# Side-chain preferences of a minibinder against NsrR_2

An arginine projected from a helix of the bacterial protein NsrR_2, offering a binder both a charged tip and a long stem to lie against. The site around it continued along a helical face and across a strand to a loop bearing another arginine. A minibinder of 67 residues addressed this surface mainly through its second and fourth helices. All structures and binding effects described here were computed rather than measured, and they may be mistaken.

Target sequence: MQLDKFTDYALRVLMTLAVRAPERVPALHIAATFGVSENHVSKVATRLVREGFVVSERGRTGGLVLARAAELIRVGEVVRAVRGNDPVVECFGPNRSCLILPACGLRPALAQAQEAFFAALDVYTLADITRSRATLAEFLGD

Starting binder sequence: SLKAYVAANPDSDDAFEALMDRMFDLLDEWKRTGDPEALAELEDLMQFALENMPGMEDFVDIFYNLI

In silico complex, binder last:
């Protein structure tokens, strides 16, 4: 299974902010780091602000920062929030060809698998997944 | 209109997403073309959000940093 690009970049934004905390990080810096447009990072950031993971400030020293400590943000929480109602398969979505699939077996099995995926991620906090980056930066002498 | 829809549904995720989608469309148009009407409409929507929707300061700040 592969995360969609929006979710992937949401996690990358949060990881960057976690490593750099408490510094505010401009969207331009994050965009340059990952080779994507500043507008794309900013679209991701608006969603993260809406979901309560990020705050923003304007001005020369402005930028993005975590709304909560990295130890309080679970990875599964982020993935659930950012995916919204996106179905794991087309038949979960509205106005899809769900009548083509047998209704009794496949949909609940796939829904259970999706929740197991999120639950596995709930074991990890943002702090857990960024710990090695801080260690690597220390060894390499940033 | 977009403003009327948003004003009637200020806590709606659909209204919020519609507003954000329009604002990013205007930002992209302005950055691509330099059209002053696109920038003016974007700034108008930013002010509208601050005046009519609670908790929009962080979102508007993101746009200020992009302009």
């Amino acid at each position: 299974m592969q995360l969609d690009k929006f979710t992937d970049y949401a996690l990358r934004v949060l990881m960057t902010l976690a490593v750099r905390a408490p510094e505010r990080v401009p969207a331009l810096h994050i965009a340059a780091t990952f080779g994507v447009s500043e507008n794309h990072v900013s679209k991701v950031a608006t969603r993260l602000v809406r979901e309560g993971f990020v705050v923003s400030e304007r001005g020369r020293t402005g930028g993005l920062v975590l709304a909560r400590a990295a130890e309080l943000i679970r990875v599964g929480e982020v993935v659930r929030a950012v995916r919204g109602n996106d179905p794991v398969v087309e038949c979960f979505g509205p106005n899809r060809s769900c009548l083509i699939l047998p209704a009794c077996g496949l949909r609940p099995a796939l829904a259970q698998a999706q929740e197991a995926f999120f639950a596995a991620l709930d074991v990890y906090t943002l702090a857990d997944i960024t710990r090695s980056r801080a260690t690597l930066a220390e060894f390499l002498g940033d | 209109s977009l403003k009327a829809y948003v004003a009637a549904n200020p806590d709606s995720d659909d209204a919020f997403e519609a507003l954000m989608d329009r604002m990013f469309d205007l930002l992209d148009e302005w950055k691509r073309t330099g059209d002053p009407e696109a920038l003016a409409e974007l700034e108008d929507l930013m002010q509208f959000a601050l005046e009519n929707m609670p908790g929009m300061e962080d979102f508007v700040d993101i746009f200020y940093n992009l302009i």

Each mutant was made from, and compared with, the best design up to that point, called the parent. Replacement positions always refer to the binder.

## The polar rim of the site

The first mutant combined D to I at position 13, K to W at position 31 and L to R at position 66. Their predicted effect on binding, judged against the parent, was a large reduction. In the parent, binder D13 formed a salt bridge with target R50, binder K31 hydrogen-bonded to target N39, and binder L66 rested against target E38 and S42. The mutant could not be placed reliably on the target. Losing the polar pairings may have contributed, but the three replacements could not be judged separately.

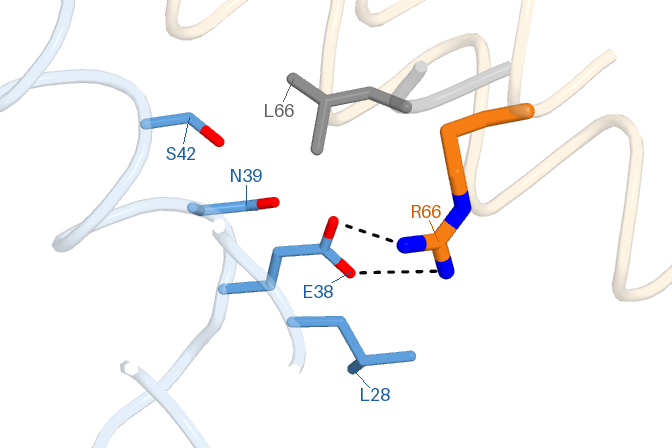
L to R at position 66, with the old side chain in gray, the new one in orange, and target L28, E38, N39 and S42 in blue. Dashes in these pictures mark polar contacts in a single prediction; the discussion ignores those that don't recur across predictions.

According to the model, D to Y at position 11 likely had no effect on binding. This residue lay in a binder loop, where aspartate and tyrosine alike only grazed target R50. So marginal a contact probably made the exchange of a charge for an aromatic ring unimportant, and the starting design remained the parent.

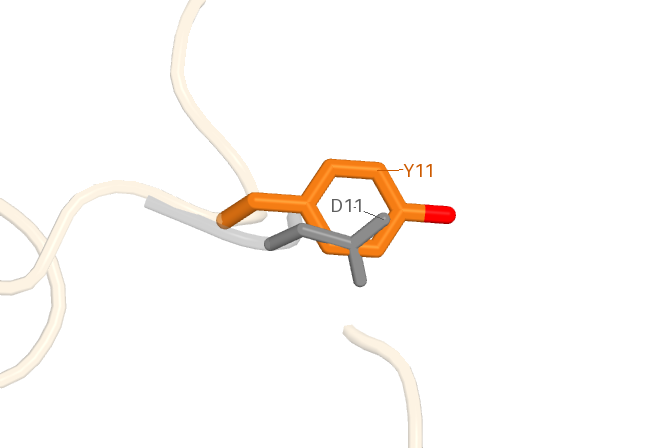
D to Y at position 11, with no target residue near enough to be drawn.

## The target loop and the helical face

Taken together, K to L at position 31, N to H at position 65 and L to R at position 66 appeared to disfavor predicted binding strongly. Binder N65, on the fourth helix, had hydrogen-bonded to the backbone of target E57 and G59 while lying against target R58. The mutant altered this residue along with those facing target E38, N39 and S42, and it had no dependable bound arrangement. No single replacement could be held responsible.

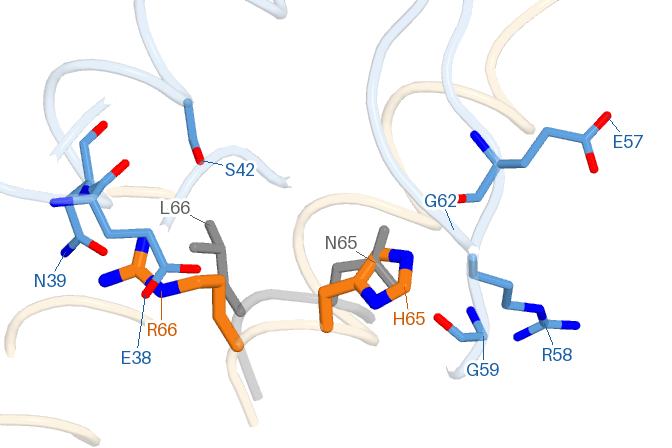
N to H at position 65 and L to R at position 66, overlaid on the parent's pose, with target E38, N39, S42, E57, R58, G59 and G62.

After N to E at position 65 alone, the computed affinity for the target was far lower. An asparagine amide can both donate and accept hydrogen bonds, which suits an exposed stretch of backbone. Glutamate is longer and charged, and its side chain ordinarily only accepts them. It plausibly could not reproduce the bonds to target E57 and G59, although the mutant's placement was too uncertain to confirm this.

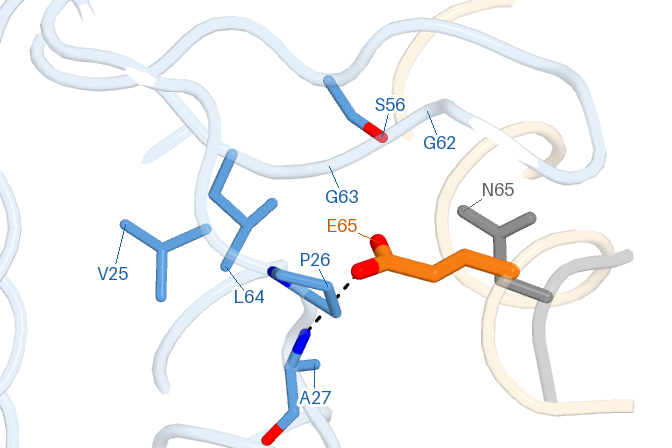
N to E at position 65, with target V25, P26, A27, S56, G62, G63 and L64.

Judged against the parent, the mutant with F to E at position 24 had a far looser modelled hold on the target. Binder F24 extended from the second helix to cover target S42, K43 and T46. Glutamate might in principle have paired with that lysine, yet no convincing complex emerged. The position probably needed a broad nonpolar surface, and a carboxylate would have been costly to shield from water there.

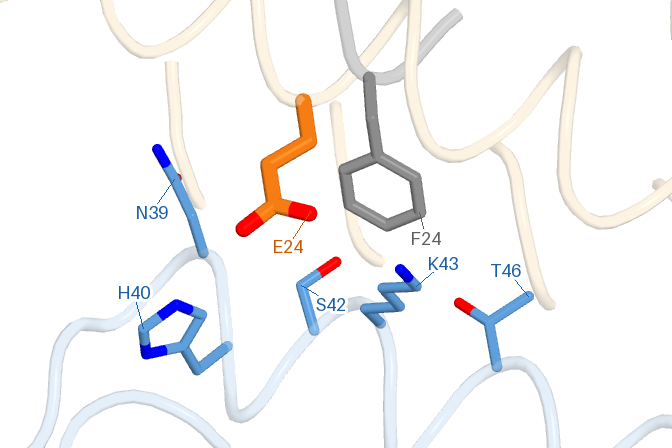
F to E at position 24, with target N39, H40, S42, K43 and T46.

## The strand edge and the ends of the helical face

The next mutant carried D to Y at position 11, D to N at position 61 and L to Q at position 66. Their joint effect on predicted binding was an improvement. Binder D61 had formed a salt bridge with target R58, whereas N61 hydrogen-bonded to the backbone of target S56 and stayed against E57 and R58. Binder Q66 kept the leucine's contact with target E38 and added a hydrogen bond to target S42. Binder Y11 made no lasting contact.

Elsewhere, packing was lost between binder F24 and target T46, binder I62 and target S56, and binder N65 and target R58. Since the tyrosine had been neutral alone, the new amides were the likelier source of the gain, though their shares were unresolved. This mutant became the parent, with all three replacements carried forward.

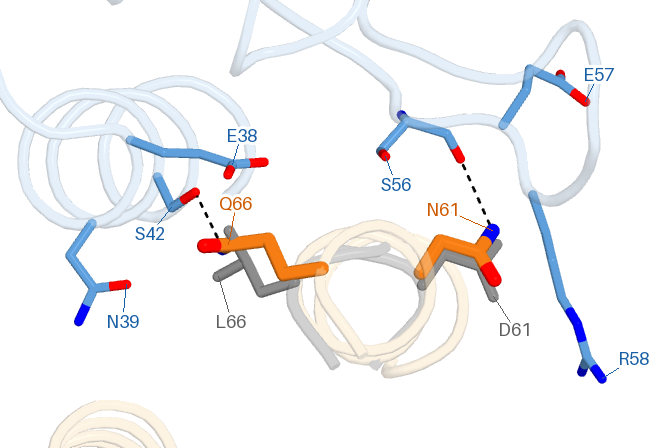
D to N at position 61 and L to Q at position 66, with target E38, N39, S42, S56, E57 and R58.

The model indicated that F to R at position 16 likely diminished binding severely. The ring of binder F16, on the second helix, had lain against target T46 and R50. Arginine removed that aromatic surface and would have brought a positive charge beside the target's own arginine. Either change could explain why the mutant found no well-defined position.

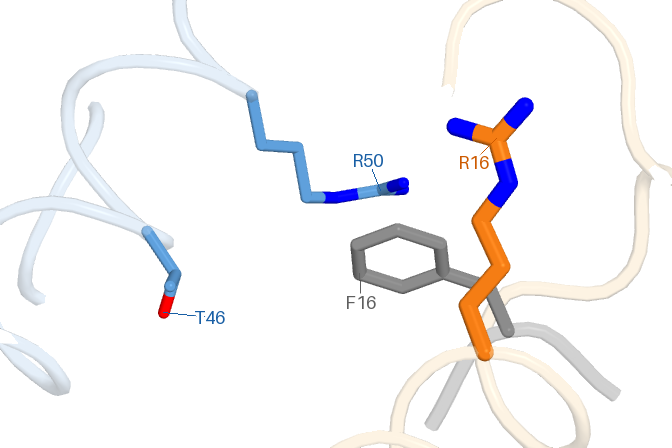
F to R at position 16, with target T46 and R50.

Taken on its own, Q to K at position 66 appeared to disfavor computed binding heavily. Binder Q66 had touched target E38 and hydrogen-bonded to target S42, while the lysine mutant gave no trustworthy contacts. Although a lysine could have complemented the glutamate's charge, it is longer than glutamine and cannot accept a hydrogen bond. The result suggested that fit and bonding geometry mattered more here than opposite charge.

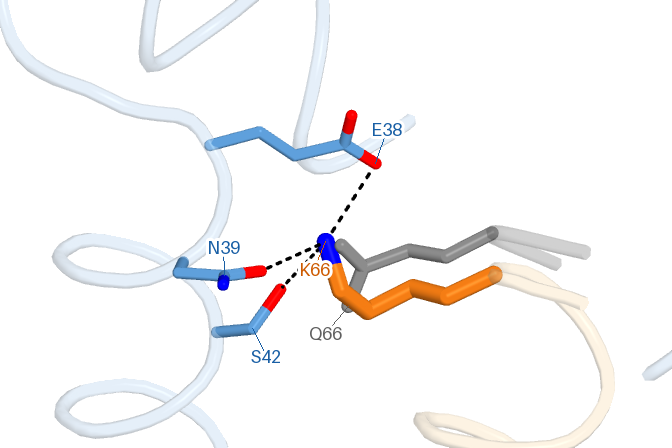
Q to K at position 66, with target E38, N39 and S42.

After D to S at position 58, N to F at position 61 and Y to R at position 64, the expected affinity was much lower. Binder D58 and N61 had both hydrogen-bonded to the backbone of target S56, and binder Y64 had leaned on target R58. The mutant's binding mode was unresolved. Disrupted bonding along the strand and repulsion between arginines were both plausible causes, but this combination could not distinguish them.

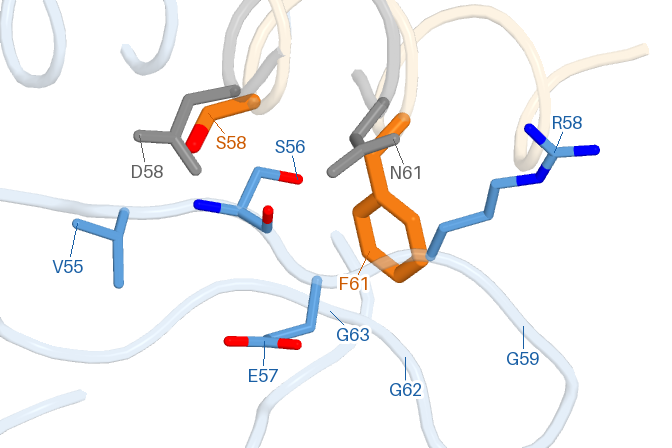
N to F at position 61 and D to S at position 58, overlaid on the parent's pose, with target V55, S56, E57, R58, G59, G62 and G63.

Relative to the parent, the mutant with N to W at position 61 was predicted to hold the target more loosely. Tryptophan still lay against target S56, E57 and R58, but it lacked the asparagine's hydrogen bond to the S56 backbone. Binder D58 also lost its bond to that backbone. A larger contact surface apparently did not compensate for these directed polar interactions.

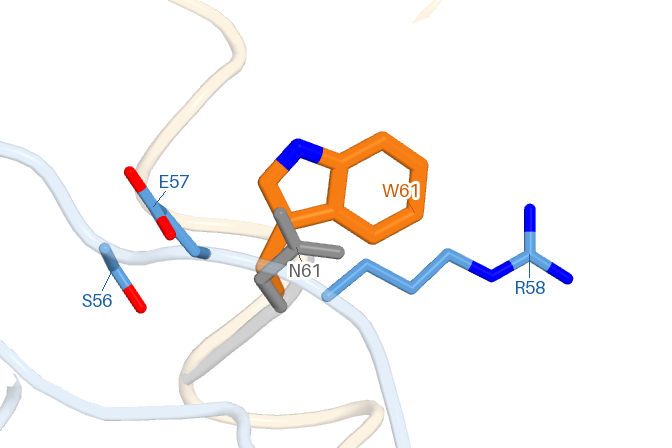
N to W at position 61, with target S56, E57 and R58.

## Between the target helix and strand

The computed effect of I to Q at position 62 was a large reduction in binding. Binder I62 had fitted against target S42, A45 and T46, small residues that left room for a branched nonpolar side chain. With glutamine, the complex could not be modelled with confidence. An amide in this space would probably have shed water without finding adequate hydrogen-bond partners.

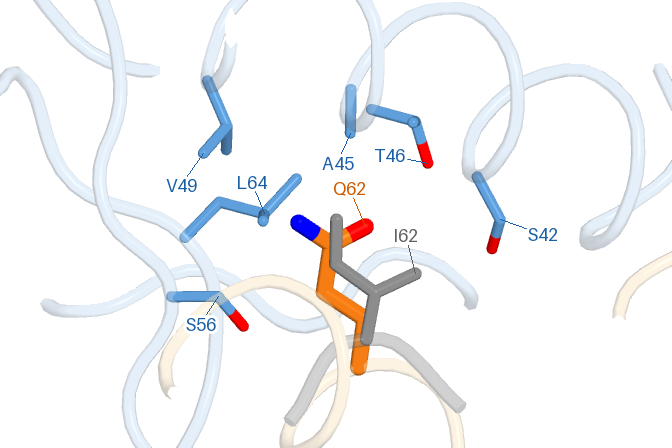
I to Q at position 62, overlaid on the parent's pose, with target S42, A45, T46, V49, S56 and L64.

From what the model showed, L to F at position 27, F to L at position 59 and Q to A at position 66 together likely diminished binding greatly. Binder L27 had contacted target N39, and binder F59 had covered target T46, V49 and R50. Alanine could not have kept the glutamine's hydrogen bond to target S42, but the altered packing at the other positions might also have mattered. No reliable structure was available to decide among them.

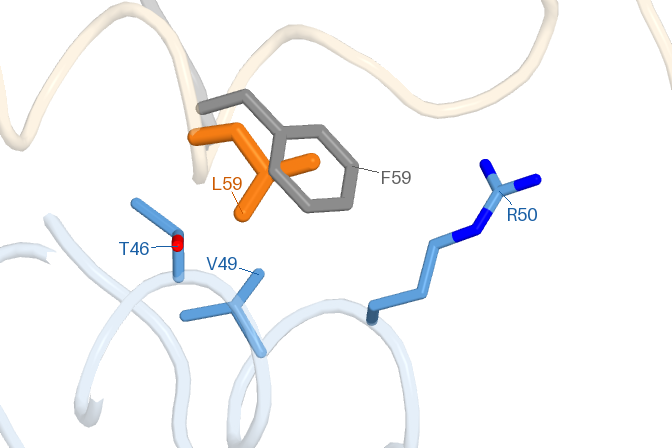
F to L at position 59, with target T46, V49 and R50.

By itself, D to L at position 58 appeared strongly unfavorable to predicted binding. Binder D58 had sat against target V49 and V55, nonpolar neighbors that might have seemed suited to leucine. However, it had also hydrogen-bonded to the backbone of target S56. The mutant had no clear bound orientation, perhaps because leucine lacked that polar capacity or was too bulky beside the strand.

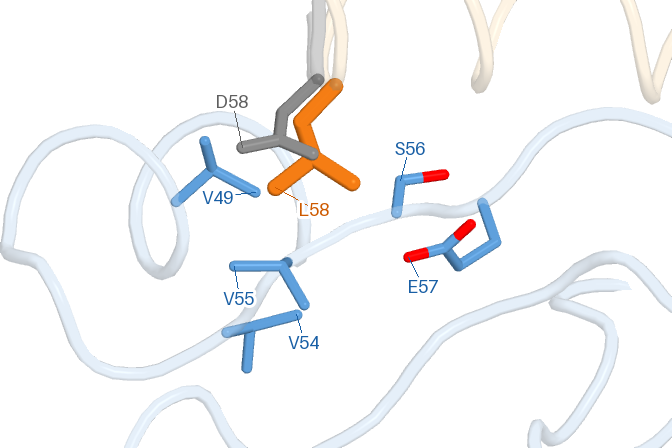
D to L at position 58, overlaid on the parent's pose, with target V49, V54, V55, S56 and E57.

## Around target R58 and N39

After Y to E at position 64, the predicted affinity was about the same. Glutamate preserved the tyrosine's contact with target R58 and added a salt bridge to it. Ion pairs at an interface's edge compete with water, which may explain why the extra interaction brought no evident benefit. The parent kept its tyrosine.

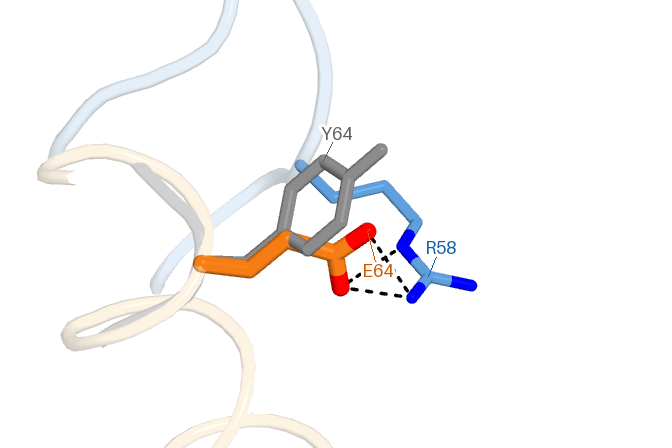
Y to E at position 64, with target R58.

Compared with the parent, the mutant with Q to N at position 66 had a firmer modelled hold on the target. Asparagine retained the contact with target E38 and the hydrogen bond to target S42, and it also bonded to target N39. Shortening the side chain by one methylene seemed to position the same amide group better between these partners. This mutant became the parent.

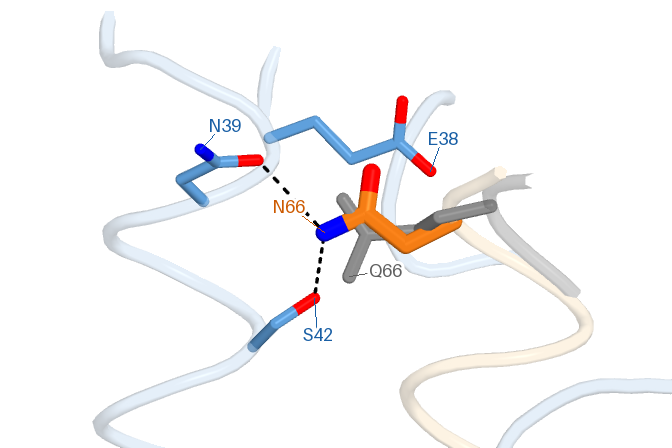
Q to N at position 66, with target E38, N39 and S42.

A further mutant combined I to F at position 62, Y to K at position 64 and N to L at position 66. The predicted effect on binding was a steep reduction. Phenylalanine may have crowded target S42 and A45, where isoleucine had rested, and lysine may have repelled target R58. Leucine could not supply the side-chain hydrogen bonds to target N39 and S42. With no credible placement for the mutant, these remained possibilities only.

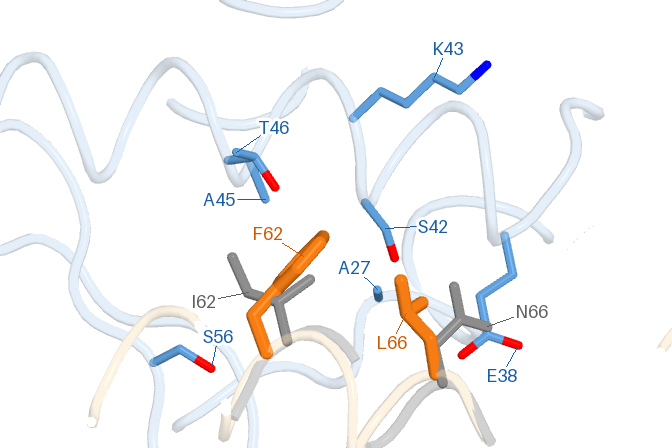
I to F at position 62 and N to L at position 66, overlaid on the parent's pose, with target A27, E38, S42, K43, A45, T46 and S56.

## Around target R50

According to the model, F to V at position 59 likely enhanced binding. Valine maintained the packing against target T46 and V49 but no longer reached R50. That target arginine now hydrogen-bonded to the backbone of binder Y11 and S12, while binder E17 gained a salt bridge with target R47. Removing the ring may have given the arginine room to meet the binder loop and let the second helix settle more favorably. The valine was carried forward into a new parent.

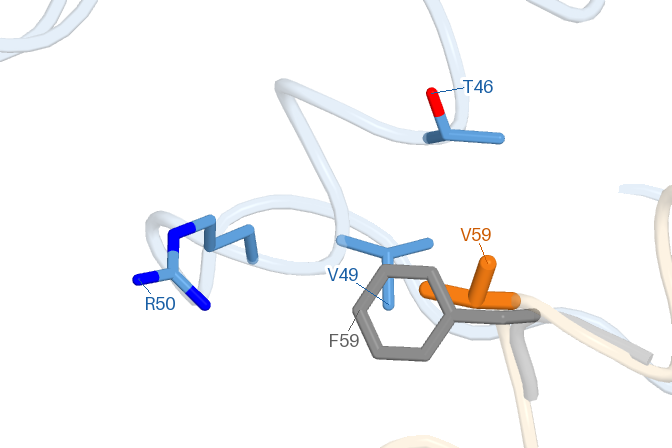
F to V at position 59, with target T46, V49 and R50.

Taken alone, F to A at position 16 appeared to disfavor modelled binding. Whereas phenylalanine had pressed against target T46 and R50, alanine scarcely reached the arginine. Binder M20 came into contact with target R50, but the backbone bonds from binder Y11 and S12 disappeared, as did the salt bridge between binder E17 and target R47. The ring at position 16 therefore seemed to support the surrounding polar network, and it was retained.

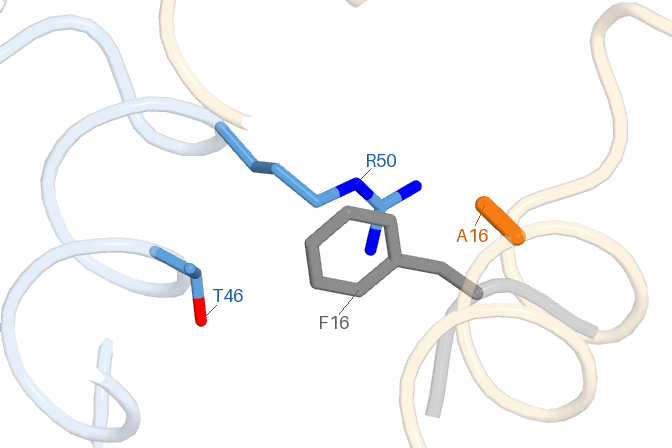
F to A at position 16, with target T46 and R50.

## The interface as a whole

The best design carried Y11, V59, N61 and N66 in place of the starting residues. Its predicted binding ranked far above that of the starting design, and its interface was modelled with confidence.

Final binder sequence: SLKAYVAANPYSDDAFEALMDRMFDLLDEWKRTGDPEALAELEDLMQFALENMPGMEDVVNIFYNNI

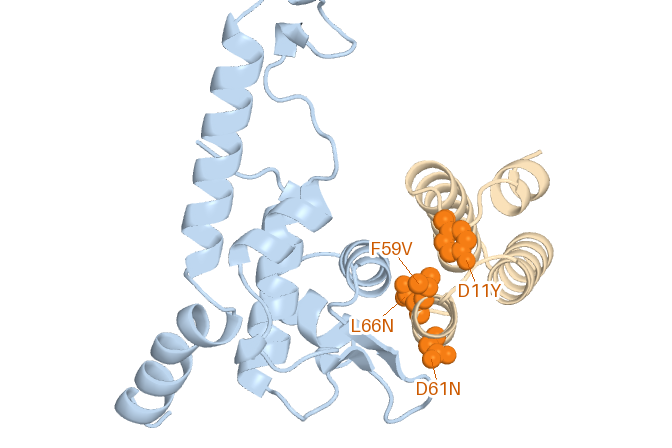
The whole final complex, with the target in pale blue, the binder in pale orange and the side chains that differ from the start as orange spheres.

The predictions favored a nonpolar center on the target's helical face, with phenylalanines at binder positions 16 and 24 and isoleucine at 62. Charged or polar replacements at these positions were heavily penalized. The preferred size depended on location: the ring at 16 was better than alanine, whereas a compact valine at 59 was better than a ring, apparently because it left target R50 free to reach the binder loop.

Around that center, the predictions favored short polar side chains. Binder D58 and N61 engaged the backbone of target S56, binder N65 the backbone of target E57 and G59, and binder N66 met target N39 and S42. The replacements to avoid there were leucine at 58, tryptophan at 61, glutamate at 65 and lysine at 66. Binder D13, E17, D21 and K31 paired with target R50, R47, K43 and E38, respectively, although none was tested alone. Position 11 accepted aspartate or tyrosine, and position 64 tyrosine or glutamate. Overall, the predictions favored closely fitted nonpolar packing bordered by well-placed hydrogen bonds over added bulk or charge.